# Mutating a nanobody against a Cytophagales STAS/SEC14 domain

The target was a STAS/SEC14 domain-containing protein from Cytophagales, possibly a single domain of it.

Target sequence: MLLRTPNVEVRLDDRFDIPCVNVRFIGKFTESTSIESTTVWKQTFQKHPKAKFIMVWDCMDMTGFEMSARREWLKHMHELHGQIDRIIVISDSVLIRGSARLMLKLFRFKSEMFNSHHDVWDTYSTFV

Starting nanobody: EVQLVESGGGLVQAGGSLRLSCVASGITVSRSFMAWYRQPPGNERDWVATIWRINTWYADSVKGRFTVSRDNAKNTLYLQMNSLEPEDTATYYCWDSKYNIWGQGTLVTVSS

This is the structural model for those sequences.
């Protein structure tokens, strides 16, 4: 566990062949949570300058967000674009998955949308 | 308690080879996201190489000359350094990403 607060968890996820940072959003995604969590996962990327990462955005417990939090998050993703292989978004909300897909396409990130943790496991269960 | 112990440093002539070892305890190297760094005299630590599962990445300055590998039975990470240059002179560290733990370092001196 790299970071654990009431509103966000950041961890290294060992399920994939390439390195993965898993971010679990809990409740409302605020600017302060965005600043704190981006500080943590940027350090991980910067400590492995040529490595490519999967990012998992676990939005199953997300209830909303501030626009300033999103702006802060996307700024740092843009800075590290070359180190992001793809974004996996997990949400049971059609609206969250749809808006994430359009936003990530606009900013030229590869993305995959899943409606449950089980569906991610089914897609990636053949990795050892 | 997680601990990393580097060894294998020493004095070597330019063009020579050296293999560094990083023995780990409290973590399993084969399941760890680890890196080699080096600190030249009077400078900051510079990234050298990273390993995750079967994937490795290298700094441009060492690509083709250095190889990261591991021995799972000995729980040890290696850095094989070939075609050494005086600019490779540094203290070399292994680092574990999950726990943010560094070894004590091992000094490599490359003479002309």
């Amino acid at each position: 566990m790299l970071l654990r607060t009431p509103n966000v968890e950041v961890r290294l996820d060992d399920r994939f062949d390439i390195p993965c940072v898993n971010v679990r959003f809990i409740g409302k995604f605020t600017e302060s949570t965005s600043i704190e969590s981006t500080t943590v996962w940027k350090q991980t990327f910067q400590k492995h300058p040529k490595a490519k990462f999967i990012m998992v955005w676990d939005c199953m417990d997300m209830t909303g967000f501030e626009m300033s939090a999103r702006r802060e998050w996307l700024k740092h993703m843009h800075e590290l674009h070359g180190q992001i292989d793809r974004i996996i978004v997990i949400s049971d909300s059609v609206l969250i998955r749809g808006s994430a897909r359009l936003m990530l396409k606009l900013f030229r990130f590869k993305s995959e949308m899943f409606n449950s943790h089980h569906d991610v496991w089914d897609t990636y269960s053949t990795f050892v | 308690e997680v601990q990393l112990v580097e060894s294998g440093g020493g004095l070597v002539q330019a063009g020579g080879s050296l293999r560094l070892s990083c023995v780990a305890s409290g973590i399993t190297v084969s399941r760890s996201f680890m890196a080699w760094y080096r600190q030249p005299p009077g400078n900051e630590r510079d990234w050298v190489a990273t390993i995750w599962r079967i994937n490795t990445w290298y700094a441009d300055s060492v690509k083709g000359r250095f190889t990261v590998s591991r021995d799972n039975a000995k729980n040890t990470l290696y850095l094989q350094m070939n075609s050494l240059e005086p600019e490779d002179t540094a203290t070399y560290y292994c680092w574990d990403s999950k726990y943010n733990i560094w070894g004590q370092g091992t000094l490599v001196t490359v003479s002309s």

The site comprised the target's D14–P19 loop, a stretch from helical K47 through loop residues H48–A51, and strand residues L12 and F53. The nanobody met it with all three CDRs and part of its framework. Numbering is sequential along each chain, not an antibody scheme.

Nothing was measured in a lab: every structure and effect came from computational prediction. Each round mutated the template, the best design up to that point.

## Round 1: W52->F + S97->E

In complex with the target, W52->F + S97->E was predicted to enhance affinity. In CDR2, W52 had packed on target D14, I18 and P19 and hydrogen-bonded to the loop backbone. F52 gave up those bonds but packed against D14, D17, I18 and P19, suggesting that a plain aromatic ring sufficed. In CDR3, E97 kept serine's hydrogen bond to target H48 and, being longer, reached L12. Binder F33 lost its packing on target L12, and binder Y37 on K47. Neither mutation could be credited alone, and both entered the template.

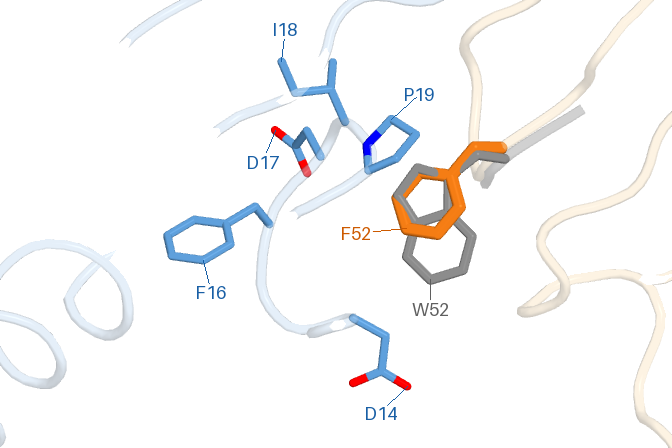
W52->F beside target D14 and F16–P19, with the old side chain gray, the new one orange and target residues blue. Throughout, dashed lines are the polar contacts of just the one model drawn; some don't hold up in repeat predictions, and the text doesn't count them.

## Round 2: R31->Y + F52->I

The modelled interaction of R31->Y + F52->I lost much strength against the template. In CDR1, R31 had formed a salt bridge with target D14, which uncharged tyrosine only grazed. I52 packed on target P19 and F53 but left D14, D17 and I18. New contacts between binder E97 and target T44 evidently did not compensate, and the template stayed.

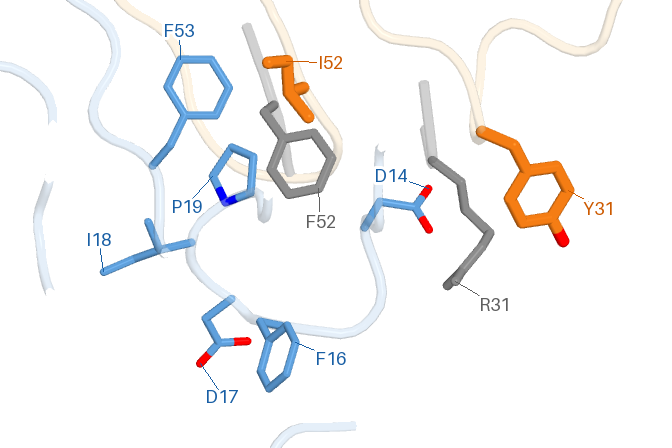
R31->Y and F52->I with target D14, F16–P19 and F53.

## Round 3: F52->G + N55->R

The prediction was that F52->G + N55->R weakened binding greatly. No reliable complex emerged, so the variant was dropped. Glycine removed the ring that lay against the target's D14–P19 loop, and arginine may have been too long to reproduce the hydrogen bond from CDR2's N55 to the target D17 backbone.

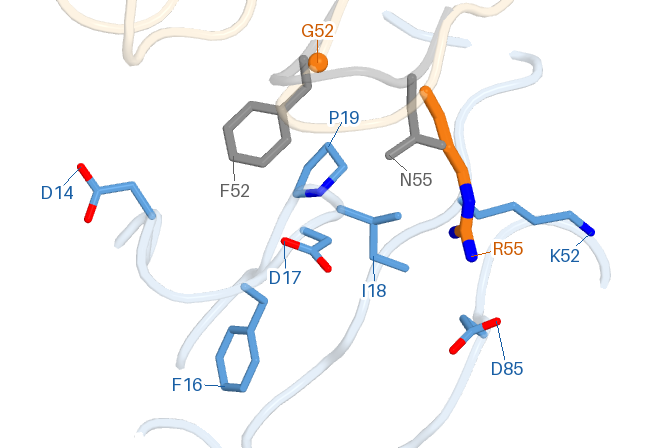
F52->G and N55->R laid onto the earlier pose, near target D14 and F16–P19.

## Round 4: F52->W + E97->A

With F52->W + E97->A, the nanobody was a far looser predicted binder than the template, with no dependable pose, and was discarded. It differed from the starting design only in having alanine instead of serine at 97. That pointed to the hydrogen bond with target H48, which serine and glutamate made and alanine's side chain cannot.

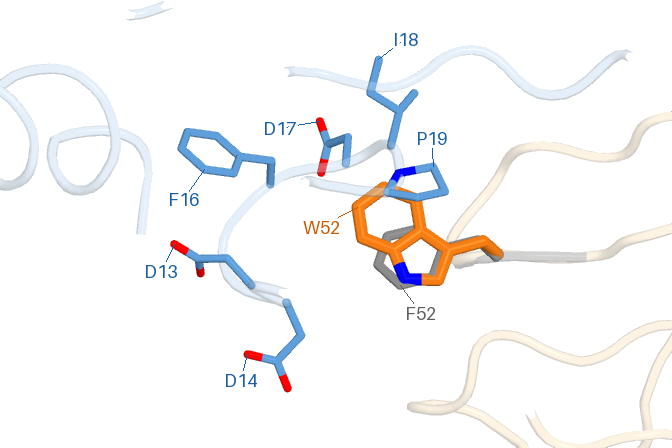
F52->W placed on the earlier pose, beside target D13, D14 and F16–P19.

## Round 5: T50->V + R53->K

T50->V + R53->K was computed to reduce affinity sharply, leaving the binding mode unresolved and the template unchanged. Both CDR2 mutations looked conservative. However, valine lacks the hydroxyl that let T50 hydrogen-bond to target H48. Lysine has fewer hydrogen-bond donors than R53, which had bonded to the backbone of target D14 and F16 and packed on F16 and D17.

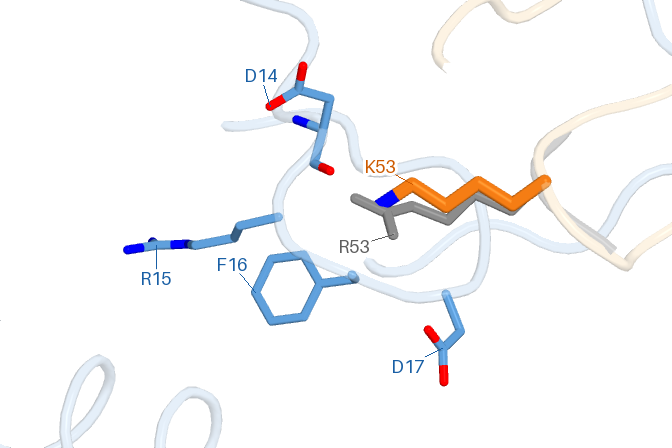
R53->K overlaid on the earlier pose, next to target D14–D17.

## Round 6: R31->F + F33->S

The predicted interaction of R31->F + F33->S fell far below the template's. The variant could not be placed with confidence and was rejected. Phenylalanine could not replace R31's salt bridge to target D14, while small, polar serine probably left a gap where CDR1's F33 had packed on target P19, H48 and F53.

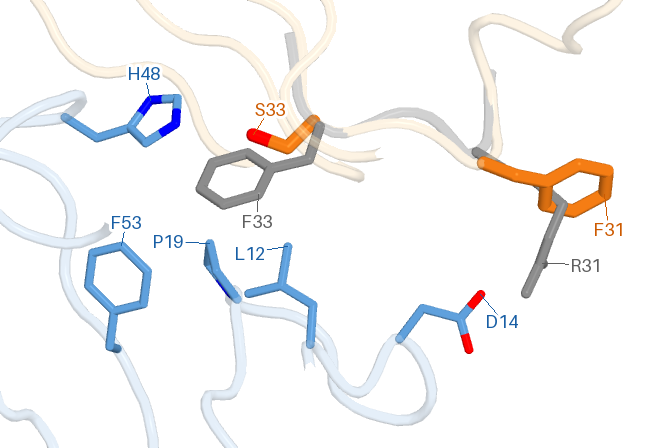
R31->F and F33->S laid onto the earlier pose, with target L12, D14, P19, H48 and F53.

## Round 7: F33->L + F52->S

F33->L + F52->S was expected to weaken binding severely. The nanobody adopted a different pose, with L33 against target W121 and S52 making no lasting contact. Both phenylalanines had packed on target P19, and shrinking them together may have unseated the original pose. The template was kept.

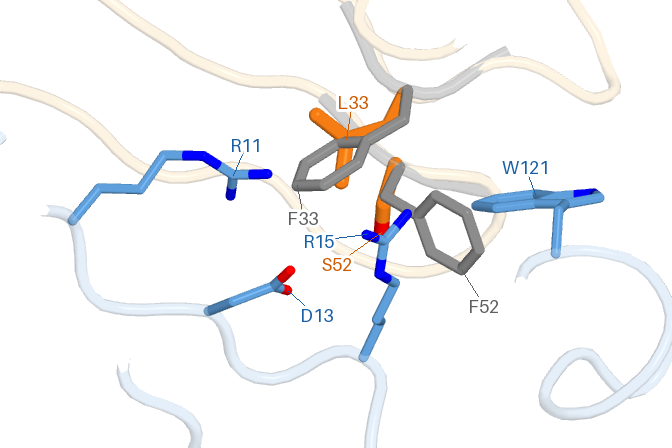
F33->L and F52->S, with the old binder laid onto the new pose near target R11, D13, R15 and W121.

## Round 8: F33->L + E97->F

The F33->L + E97->F variant was modelled as a much looser binder than the template and was set aside. L33 retained the packing on target P19, H48 and F53 and added L12. F97 packed on target L2 and T44, giving up glutamate's contact with L12 and its hydrogen bond to H48. As in round 4, that missing bond was a plausible cause.

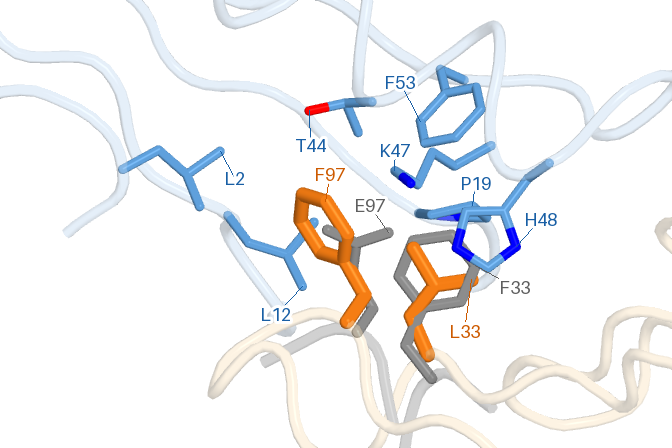
F33->L and E97->F among target L2, L12, P19, T44, K47, H48 and F53.

## Round 9: F33->L + Y99->N

F33->L + Y99->N was roughly neutral for predicted affinity. L33 covered target P19, H48 and F53 as phenylalanine had, and CDR3 position 99 made no persistent contact before or after. Binder E97 gained packing and a hydrogen bond with target T44, without evident benefit. Leucine thus seemed tolerated at 33, implicating its partner mutations in rounds 7 and 8. The template did not change.

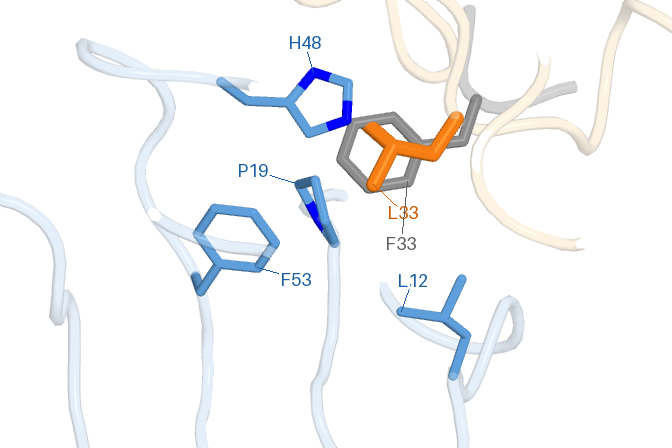
F33->L against target L12, P19, H48 and F53.

## Round 10: A35->I + W57->H

The computed interaction of A35->I + W57->H was far weaker than the template's, with no credible pose, so the pair was dropped. In CDR1, A35 had just brushed target H48, and isoleucine may have crowded it. In CDR2, W57 had spread over target I18, P19, K50 and A51, a surface that the smaller, more polar histidine would probably cover poorly.

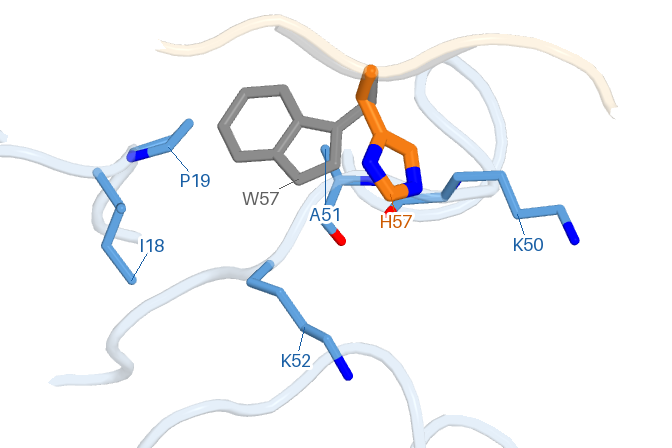
W57->H set onto the earlier pose, beside target I18, P19 and K50–K52.

## Round 11: F52->I + R53->K

The prediction had F52->I + R53->K weakening binding, though less drastically than round 2. I52 again traded target D14, D17 and I18 for F53, keeping P19. K53 preserved the backbone hydrogen bonds to target D14 and F16, but packed on D14 instead of F16 and D17. Binder F33 shifted from target H48 to L12. Reduced coverage of the loop may have outweighed new hydrogen bonds to target T44 and K50, and the template stood.

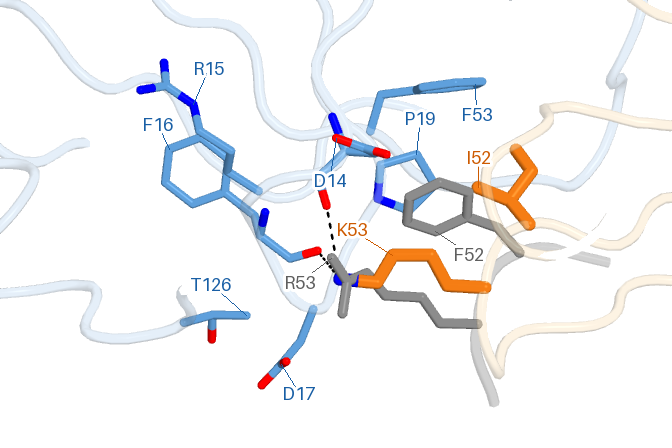
F52->I and R53->K with target D14–D17, P19, F53 and T126.

## Round 12: F33->P + F52->R

F33->P + F52->R gave a far looser predicted binder than the template, with no trustworthy complex, and was not kept. Both mutations removed rings that had packed on target P19. Proline may also have distorted CDR1, and arginine put a charge beside hydrophobic target I18, despite the aspartates nearby.

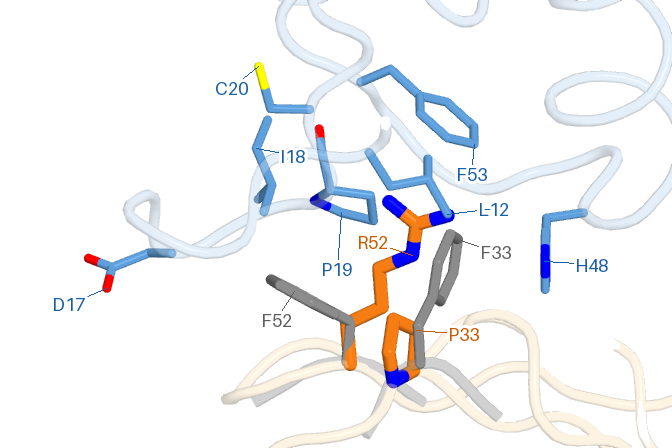
F33->P and F52->R laid onto the earlier pose, with target L12, D17–C20, H48 and F53.

## Round 13: F52->I + W57->E

F52->I + W57->E strongly reduced modelled affinity and was discarded, with no convincing pose. The two CDR2 aromatics had shared target I18 and P19. Isoleucine had already covered less of that loop in rounds 2 and 11. Glutamate, although it could in principle pair with target K50, offered little of tryptophan's nonpolar surface.

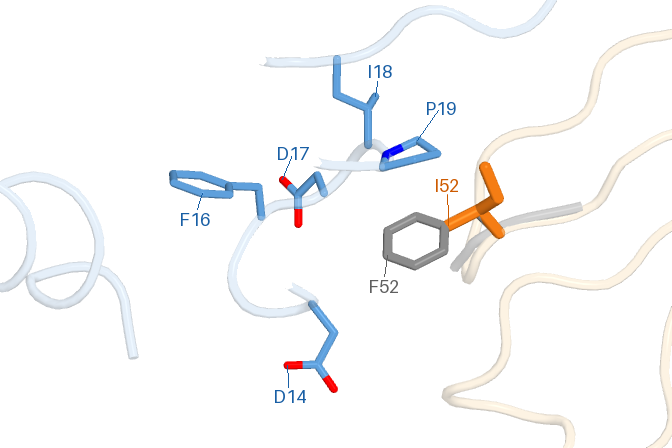
F52->I overlaid on the earlier pose, near target D14 and F16–P19.

## Round 14: R31->Q + F52->R

The interaction expected for R31->Q + F52->R lost most of its strength against the template, which was retained. No pose was well supported. Glutamine lacked the charge for the salt bridge to target D14, and an arginine at 52 apparently could not replace both that bridge and the ring's packing on the loop.

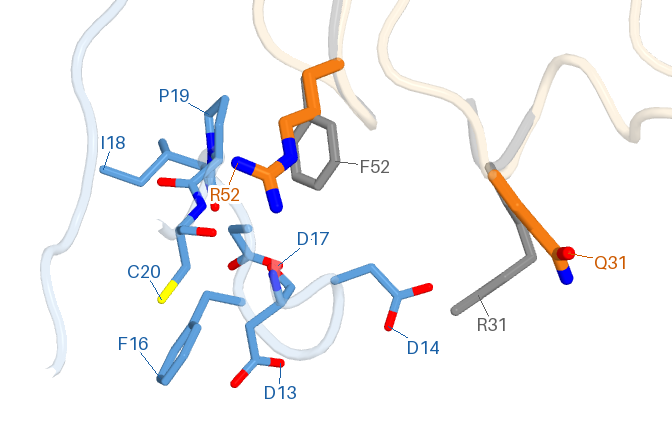
R31->Q and F52->R placed on the earlier pose, beside target D13, D14 and F16–C20.

## Round 15: R31->P + E97->Y

R31->P + E97->Y was predicted to weaken binding greatly, and its placement was too uncertain to read contacts from. Proline removed the charge facing target D14. Tyrosine can hydrogen-bond, but its rigid ring may not have fitted where E97 met target L12 and H48. The template stayed.

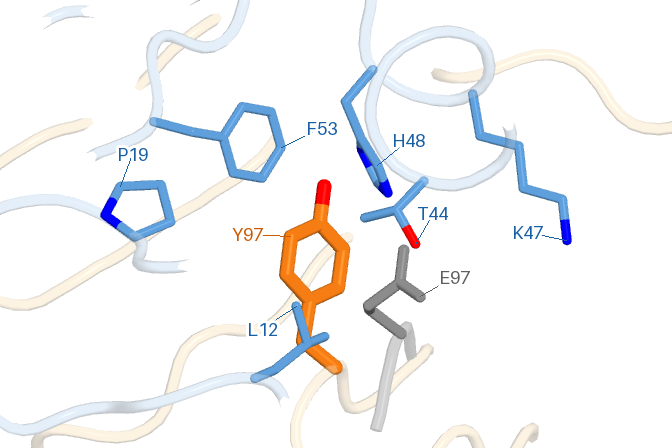
E97->Y with target L12, P19, T44, K47, H48 and F53.

## Round 16: F33->L + N100->K

With F33->L + N100->K, the nanobody was a tighter predicted binder than the template. L33 again packed on target P19, H48 and F53. In CDR3, N100 had skimmed target K47, whereas K100 skimmed L2 and T44. Binder Y37 regained packing on target K47, E97 packed on and hydrogen-bonded to T44, and W95 lost its packing on H48.

Round 9 had shown L33 and the same T44 contacts without a gain. That hinted at a role for K100, but it was never tested alone and its faint contacts did not explain the result. Both mutations entered the template.

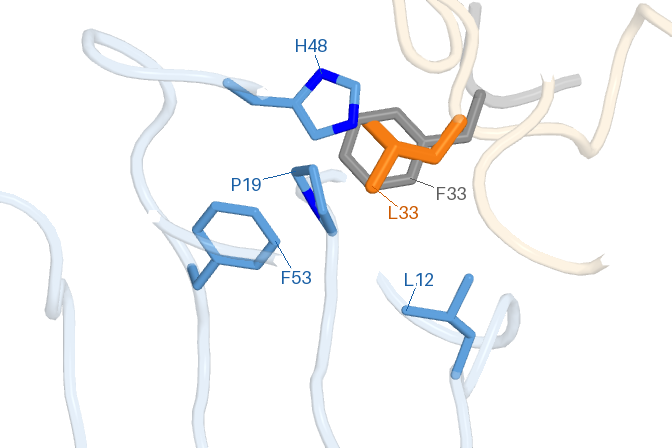
F33->L beside target L12, P19, H48 and F53.

## Round 17: L33->A + Y58->R

L33->A + Y58->R caused a large drop in computed affinity, yielded no reliable complex and was rejected. Alanine was probably too short to reach target P19, H48 and F53. In CDR2, Y58 had lightly touched target K50, which could have repelled an arginine.

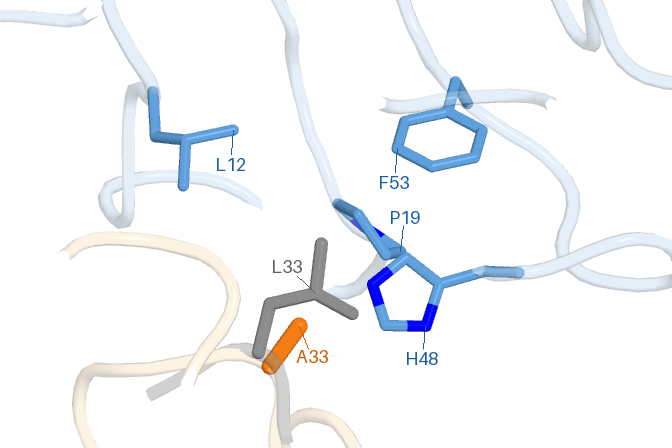
L33->A laid onto the earlier pose, with target L12, P19, H48 and F53.

## What the predictions favored

The best design came from round 16 and carried F33->L + W52->F + S97->E + N100->K. Its interface was confidently modelled, and it was predicted to bind better than the starting nanobody.

Final nanobody: EVQLVESGGGLVQAGGSLRLSCVASGITVSRSLMAWYRQPPGNERDWVATIFRINTWYADSVKGRFTVSRDNAKNTLYLQMNSLEPEDTATYYCWDEKYKIWGQGTLVTVSS

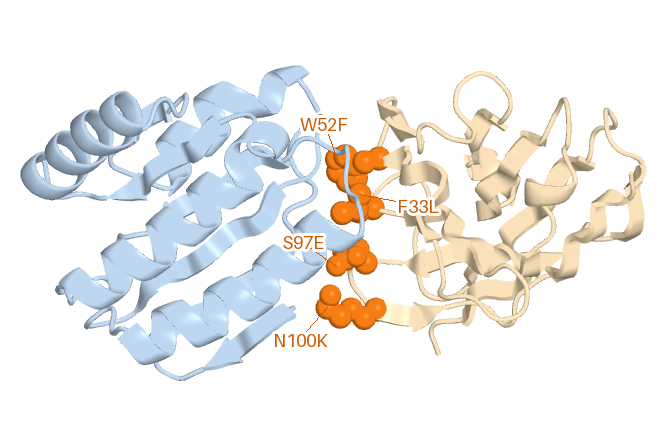
The final complex, with the target pale blue, the binder pale orange and side chains differing from the start as orange spheres.

Because mutations came in pairs, single-position preferences remained inferences. Around target P19, the predictions favored hydrophobic bulk from the binder: leucine or phenylalanine at 33, an aromatic at 52 (phenylalanine in the best design) and tryptophan at 57. Target H48 appeared to want hydrogen-bond partners, supplied by binder T50 and E97. The acidic loop suited binder R31, which paired with target D14, and binder R53 and N55, which bonded to its backbone.

The binder's framework contacts were never mutated, so their importance went untested: Y37 and W102 on target K47, W47 on P49 and K50, and D60 paired with K50.

The predictions argued against removing the binder's charge at 31, putting small residues at 33, using nonaromatic residues at 52, shrinking W57, or placing alanine or an aromatic at 97.